Reshaping a nanobody against a DUF3006 protein

The target is a DUF3006 domain-containing protein from Tissierellia: MRGIIDRFEGNKVLLEVGKEGILIFDKELFPKNVKEGDVVEYIDGSFVVDEKETKERNQYINNLFKSLIDKEK

The starting nanobody, numbered sequentially along its chain, is: QVQLVESGGGLVQPGGSLRLSCAASGFISRIYVMGWFRQDPGKEREFVAALESSGDRIAYADSVKGRFTISRDNAKNTLYLQMNNPKPEDTAVYYCARYNVTSTGGTYTAELYWGQGTQVTVSS

In silico complex, binder last:
């Protein structure tokens, strides 16, 4: 199972999982320093950050961010 | 489809404050880039501020740094622009813009949406 962290509510993590929408998990299943937008995968009983996919997503968003700023015209 | 509706514009005195809102509705993606732009009559649209959905990246035009603050409330699908210490040159129609970012088949795509704008007038 792969998803993107949507937000935190108390000790719960709201995870966006493809077409299934938002699923809710205990924060204890995640690494301590996860943040909104991290791509995570469920492996061997807990979630791990997919560093490669998280980096690729962040690069796309960064390029889009720069593109929006250049829309001043 | 996404619809953006700006509100909170009006008349403000120099040194006062005003808060703009941009409510998004429709097919709202979790990943987005949003910003505020402004346009004087007869001039080109000018970038004001932008942020992305995680909150990690925020940018301001040099002319508004230290005076304006962009923020968002993802639970309300609303973007804000707090305008402190406005100057007469900040008078413009302010527009909200949103890139909705989706992933299909492992490929990211984005579509850009604009609001209709809200007038801000700073008395001189």
């Amino acid at each position: 199972m792969r998803g993107i962290i949507d937000r935190f509510e108390g000790n719960k993590v709201l995870l966006e999982v493809g077409k299934e929408g938002i699923l809710i998990f205990d924060k204890e299943l995640f690494p301590k320093n996860v943040k909104e937008g991290d791509v995570v995968e469920y492996i061997d009983g807990s979630f791990v950050v997919d560093e490669k996919e998280t980096k690729e997503r962040n690069q796309y968003i960064n390029n889009l961010f720069k593109s929006l700023i250049d829309k001043e015209k | 489809q996404v619809q953006l509706v700006e509100s909170g514009g009006g008349l403000v005195q120099p040194g006062g404050s005003l808060r703009l809102s941009c409510a998004a509705s429709g097919f709202i993606s979790r990943i987005y880039v949003m910003g505020w732009f402004r346009q004087d009559p007869g001039k080109e649209r000018e970038f004001v501020a932008a942020l992305e959905s995680s909150g990690d990246r925020i940018a301001y035009a040099d002319s508004v740094k230290g005076r304006f603050t962009i923020s968002r409330d993802n639970a309300k699908n609303t973007l804000y622009l707090q305008m402190n210490n406005p100057k007469p040159e900040d008078t413009a129609v302010y527009y909200c813009a949103r890139y909705n970012v989706t992933s299909t088949g492992g490929t990211y795509t984005a579509e850009l949406y604009w609001g209709q704008g809200t007038q801000v007038t700073v008395s001189s």

All structures and binding outcomes here are computed predictions, not assay measurements.

Problem: What does T102Y+S103Y do in the nanobody's CDR3?

Solution: The pair is predicted to boost binding and becomes the incumbent. Neither old residue has a steady contact. Tyr102 now rests on target Gly18 and Lys19, while Tyr103 covers target Arg2, Ile4, Val39 and Glu53, hydrogen bonding to the last. The larger rings probably reach unused surface, though their contributions cannot be separated.

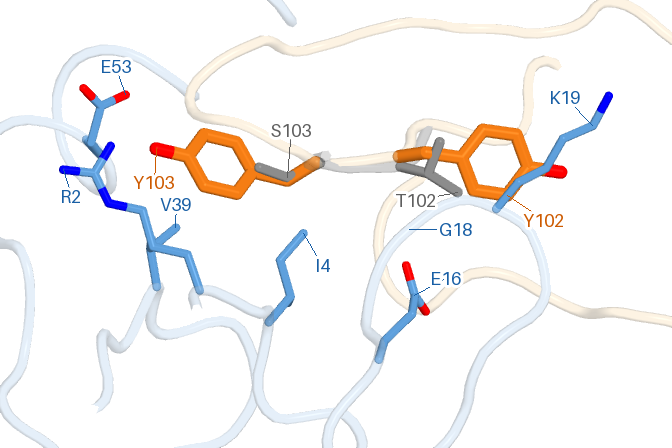
T102Y+S103Y near target Arg2, Ile4, Gly18, Lys19 and Glu53, with the old binder laid onto the new pose, old side chains gray, new ones orange and target residues blue. Throughout, dashed lines are the polar contacts of just the one model drawn; the description keeps to bonds found in a majority of the models.

Problem: How does Y99D+E111Y, also in CDR3, fare?

Solution: Predicted binding is far weaker, so the incumbent stays. Tyr99 lay against target Leu64 and Leu68, and Glu111 formed a salt bridge with target Lys19. The new design cannot be placed reliably, but losing hydrophobic cover or that charge pair could be responsible.

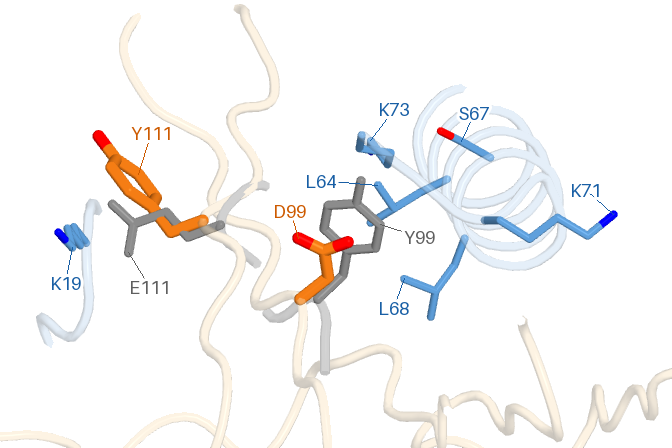
Y99D+E111Y with target Lys19, Leu64 and Leu68.

Problem: What about I28T+L112E, in CDR1 and CDR3?

Solution: This is a large predicted gain, and the new incumbent. Ile28 only grazed target Glu16, whereas Thr28 makes a backbone hydrogen bond to target Arg7. Binder Ser29 gains hydrogen bonds to target Asp6 and Glu16, suggesting that CDR1 settles better against this polar patch. Leu112 brushed target Leu68 and Lys71, and Glu112 has no steady partner. Neither replacement is tested alone.

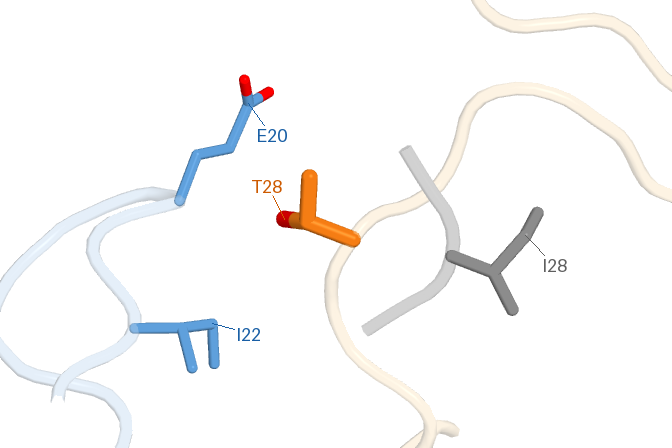
I28T near target Glu20 and Ile22, with the old binder laid onto the new pose.

Problem: How does A50V+A110M, in CDR2 and CDR3, compare?

Solution: It is predicted to be harmless but no better, and is not kept. Like the alanines, Val50 touches target Phe65 and Met110 touches target Tyr60, although the backbone hydrogen bond to Tyr60 disappears. The added bulk finds no new partners.

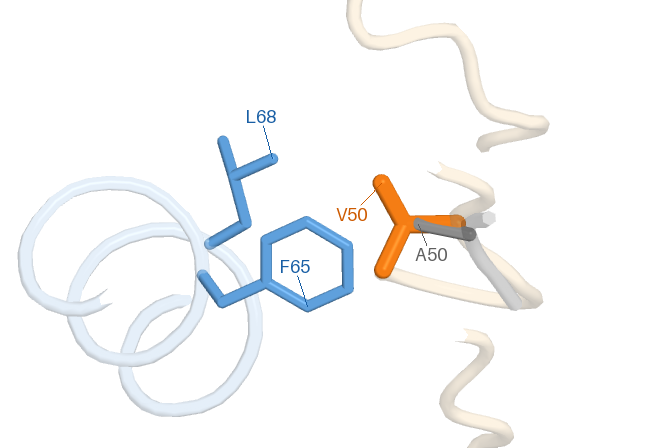
A50V beside target Phe65 and Leu68.

Problem: What follows from S29D+L51I, in CDR1 and CDR2?

Solution: The design comes out far behind in the prediction. Ser29 hydrogen bonded to target Asp6 and Glu16, whereas Asp29 puts a negative charge beside Asp6. Binder position 51 skims target Phe65 either way, so repulsion at 29 is the likelier cause.

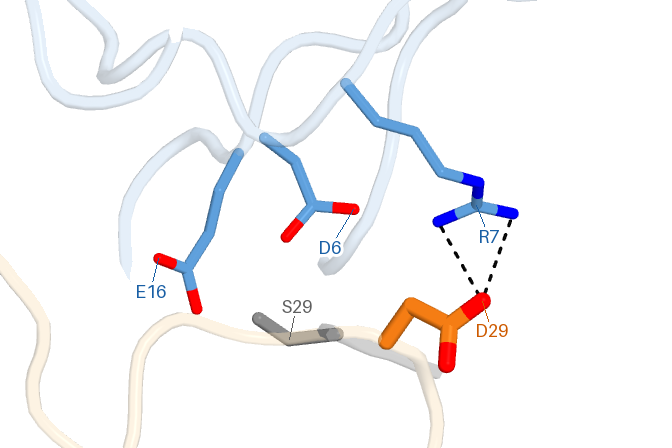
S29D with target Asp6, Arg7 and Glu16.

Problem: What does Y108H do in CDR3?

Solution: It is predicted to be helpful and joins the incumbent. His108 preserves the tyrosine's hydrogen bonds to target Glu53 and its packing against target Glu56, Arg57 and Tyr60, while adding packing against Glu53. The smaller polar ring may fit this helix more snugly. Farther away, binder Thr28 gains hydrogen bonds to target Glu20.

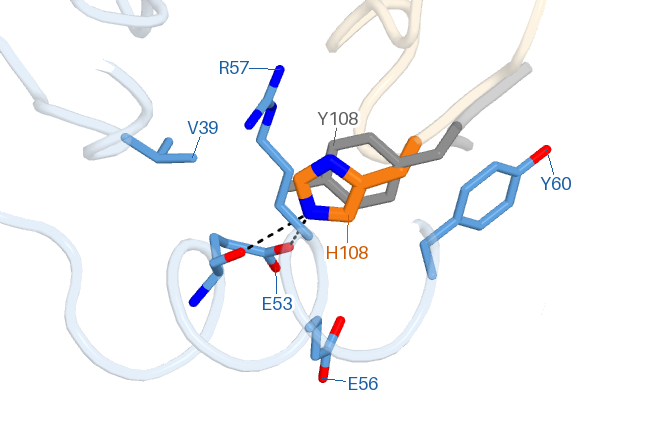
Y108H among target Glu53, Glu56, Arg57 and Tyr60.

Problem: How does R30N in CDR1 affect the design?

Solution: It is predicted to diminish binding. Asn30 retains the backbone hydrogen bond to target Asp6 and the packing against target Arg7, and removes a positive charge next to Arg7. That sounds favorable, so these contacts do not explain the loss.

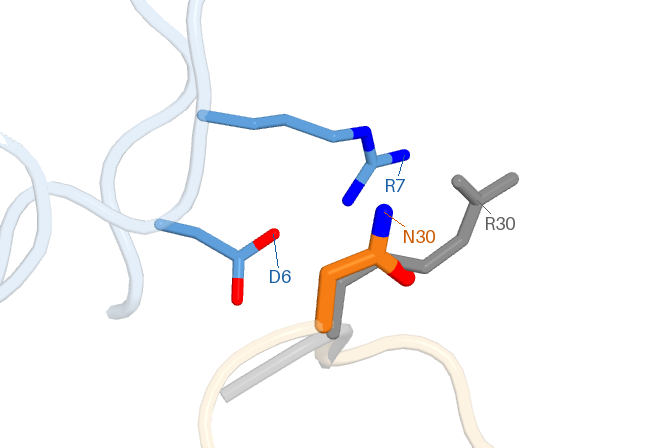
R30N beside target Asp6 and Arg7.

Problem: And R30N+T109G, which adds a CDR3 replacement?

Solution: This too is a predicted loss. Asn30 behaves as before, and Gly109, like the threonine, has only marginal contact with target Tyr60. The shared R30N is the natural suspect.

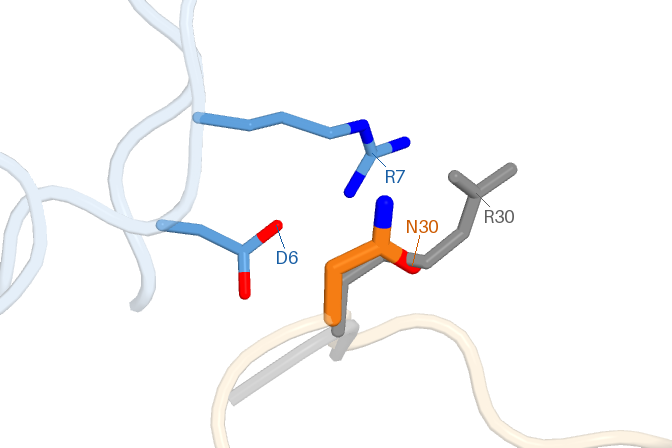
R30N, from the paired design, with target Asp6 and Arg7.

Problem: What does T109G do alone?

Solution: Predicted binding is essentially unchanged, and the incumbent stands. Either residue merely brushes target Tyr60, so this side chain seems dispensable, which supports blaming Asn30 for the previous result.

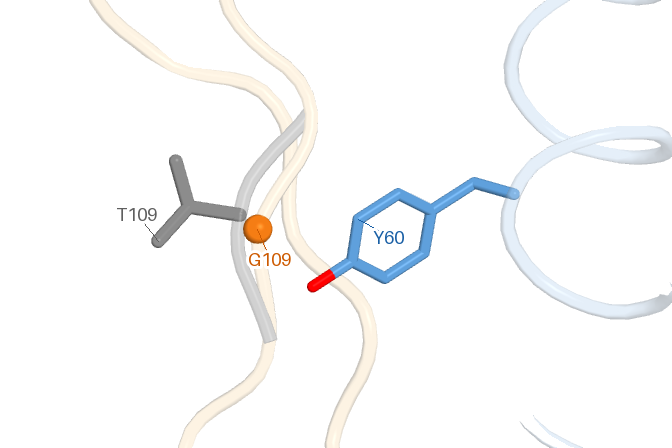
T109G near target Tyr60.

Problem: How about T109G+E111L in CDR3?

Solution: The pair comes out level in the prediction and is not adopted. Gly109 remains peripheral. Leu111 trades the glutamate's salt bridge with target Lys19 for packing against target Lys19 and Glu20. The bridge therefore looks replaceable, shifting suspicion for the Y99D+E111Y result toward Asp99.

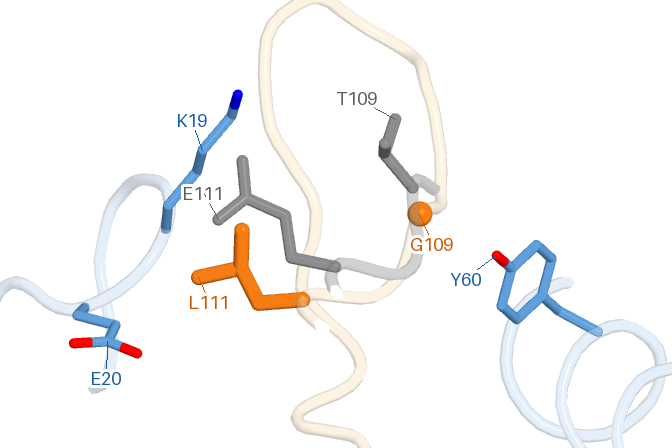
T109G+E111L with target Lys19, Glu20 and Tyr60.

Problem: What happens with F27Y+Y99K, in CDR1 and CDR3?

Solution: Predicted binding is much weaker. Phe27 leaned on target Glu20, but Tyr27 only grazes target Lys19 and Gly21. Lys99 keeps target Leu64 and hydrogen bonds to target Ser67, yet gives up target Leu68. A charge probably suits these leucines poorly, as Asp99 also suggested, although neither replacement at 99 is isolated.

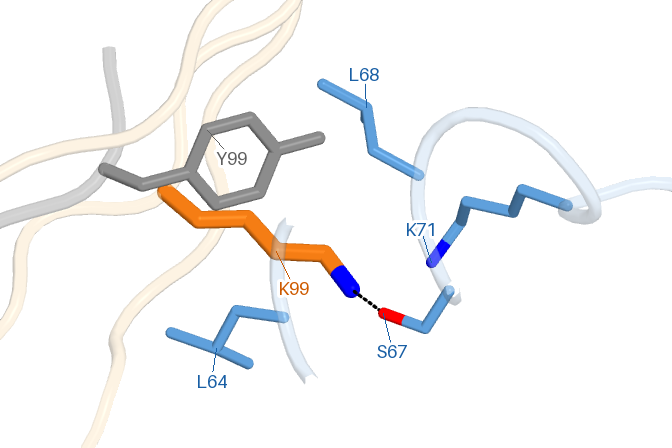
Y99K with target Leu64, Ser67 and Leu68.

Problem: How does R57K+Y102L, in CDR2 and CDR3, fare?

Solution: The pair is predicted to be harmful. Binder Lys57 keeps the arginine's hydrogen bond to target Asn62 and contact with target Phe65, but misses target Ile61. Leu102 retains target Glu16 while losing the tyrosine's packing against target Lys19 and Glu20 and its hydrogen bond to Glu20. Either change could matter.

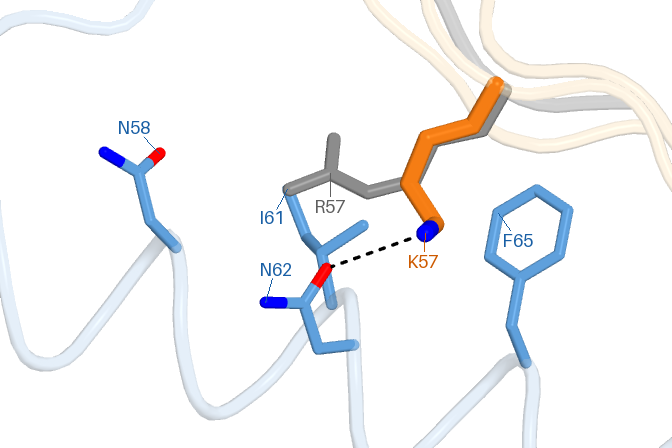
R57K near target Ile61, Asn62 and Phe65.

Problem: What does R57S do by itself?

Solution: It comes out behind in the prediction. Binder Ser57 still touches target Phe65 but reaches neither Ile61 nor Asn62. Arginine's long chain and hydrogen-bonding tip apparently let it span this stretch of helix.

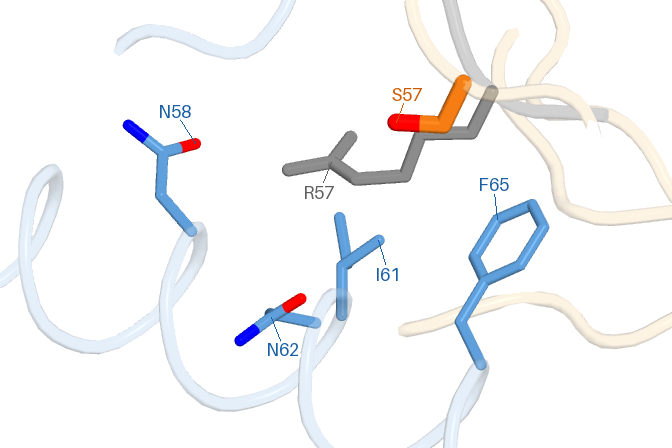
R57S near target Ile61, Asn62 and Phe65.

Problem: What about A50V+V101I, in CDR2 and CDR3?

Solution: The prediction shows no real change, so neither is retained. Val50 packs against target Phe65 and Leu68, which alanine only skims in the incumbent. Ile101 adds target Ile61 to valine's contact with target Tyr60. Extra hydrophobic contact here brings no evident reward.

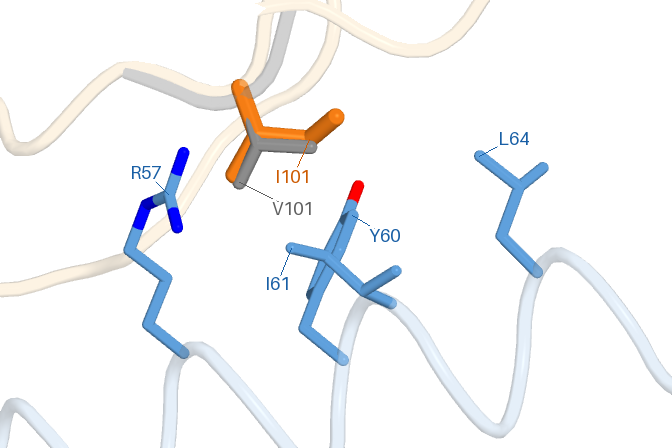
V101I, from the paired design, with target Tyr60 and Ile61.

Problem: Does T104S in CDR3 matter?

Solution: It is predicted to be harmless, with no gain to carry forward. Thr104 touches target Gly18 and Lys19, while Ser104 has no steady contact, suggesting that this packing contributes little.

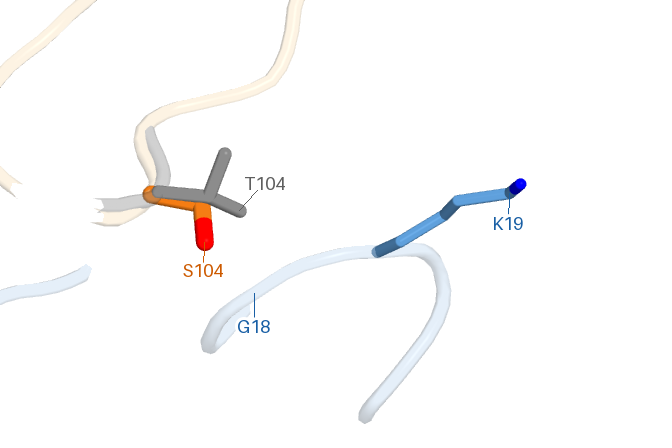
T104S beside target Gly18 and Lys19.

Problem: What does V101I do alone?

Solution: Predicted binding stays about the same, and valine remains. Ile101 again extends from target Tyr60 to Ile61, while binder Tyr99 loses contact with target Leu68. The two effects may cancel.

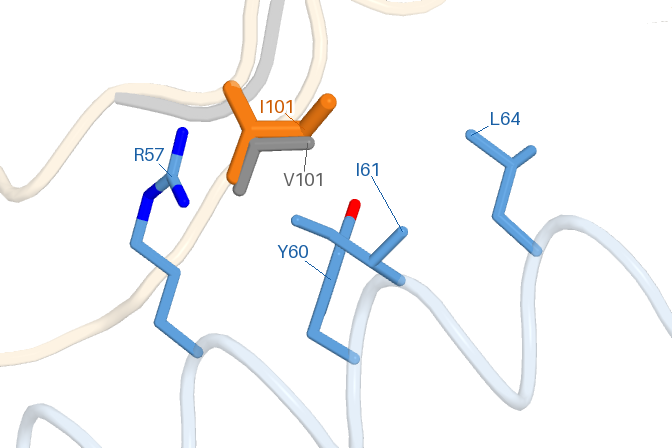
V101I with target Tyr60, Ile61 and Leu64.

Problem: How does Y103S+H108Y, restoring two original CDR3 residues, compare?

Solution: It is a predicted loss. Ser103 gives up the tyrosine's packing against target Arg2, Ile4 and Glu53. Tyr108 keeps the hydrogen bonds to Glu53 but no longer packs against it. Histidine was already favored at 108, so the cost of Ser103 itself remains uncertain.

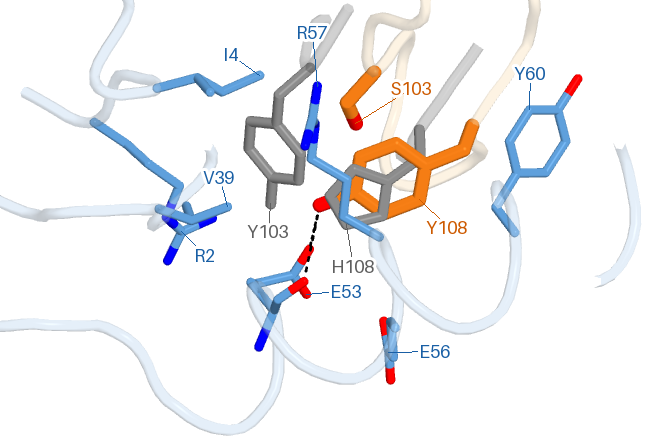
Y103S+H108Y with target Arg2, Ile4, Glu53 and Tyr60.

The best design carries I28T+T102Y+S103Y+Y108H+L112E and comes out far ahead of the start in the prediction, with a confidently modelled interface.

Its sequence is: QVQLVESGGGLVQPGGSLRLSCAASGFTSRIYVMGWFRQDPGKEREFVAALESSGDRIAYADSVKGRFTISRDNAKNTLYLQMNNPKPEDTAVYYCARYNVYYTGGTHTAEEYWGQGTQVTVSS

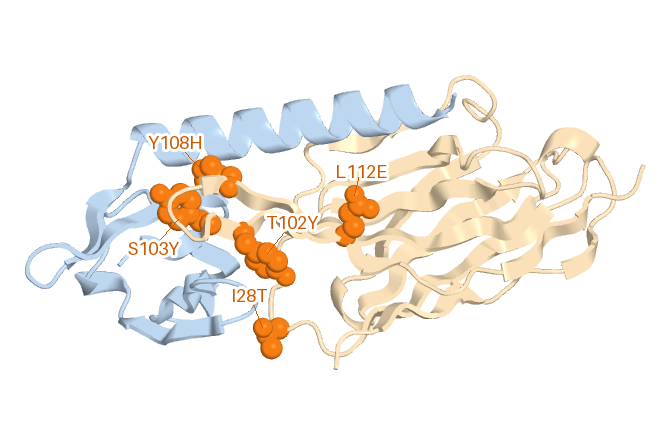
The final complex, with the target pale blue, the binder pale orange and side chains that differ from the start as orange spheres.

The predictions favor a binder that matches both the target's polar strands and loops and its hydrophobic helical face. Opposite target Asp6, Arg7, Glu16 and Glu20, they favor small, neutral hydrogen bonders at binder positions 28 and 29, with arginine kept at 30. In CDR3, they favor tyrosines at 102 and 103 to cover the target's Glu16 to Glu20 stretch and its Arg2 and Ile4, and histidine at 108 beside target Glu53. Along the helical face, they favor binder Tyr99 over target Leu64 and Leu68, and binder Arg57 across target Ile61, Asn62 and Phe65.

The changes to avoid are asparagine at 30, serine at 57 and, judging from paired replacements, an acid at 29 or a charge at 99. Binder positions 50, 101, 104, 109, 110 and 111 each accept another side chain, but with no predicted benefit.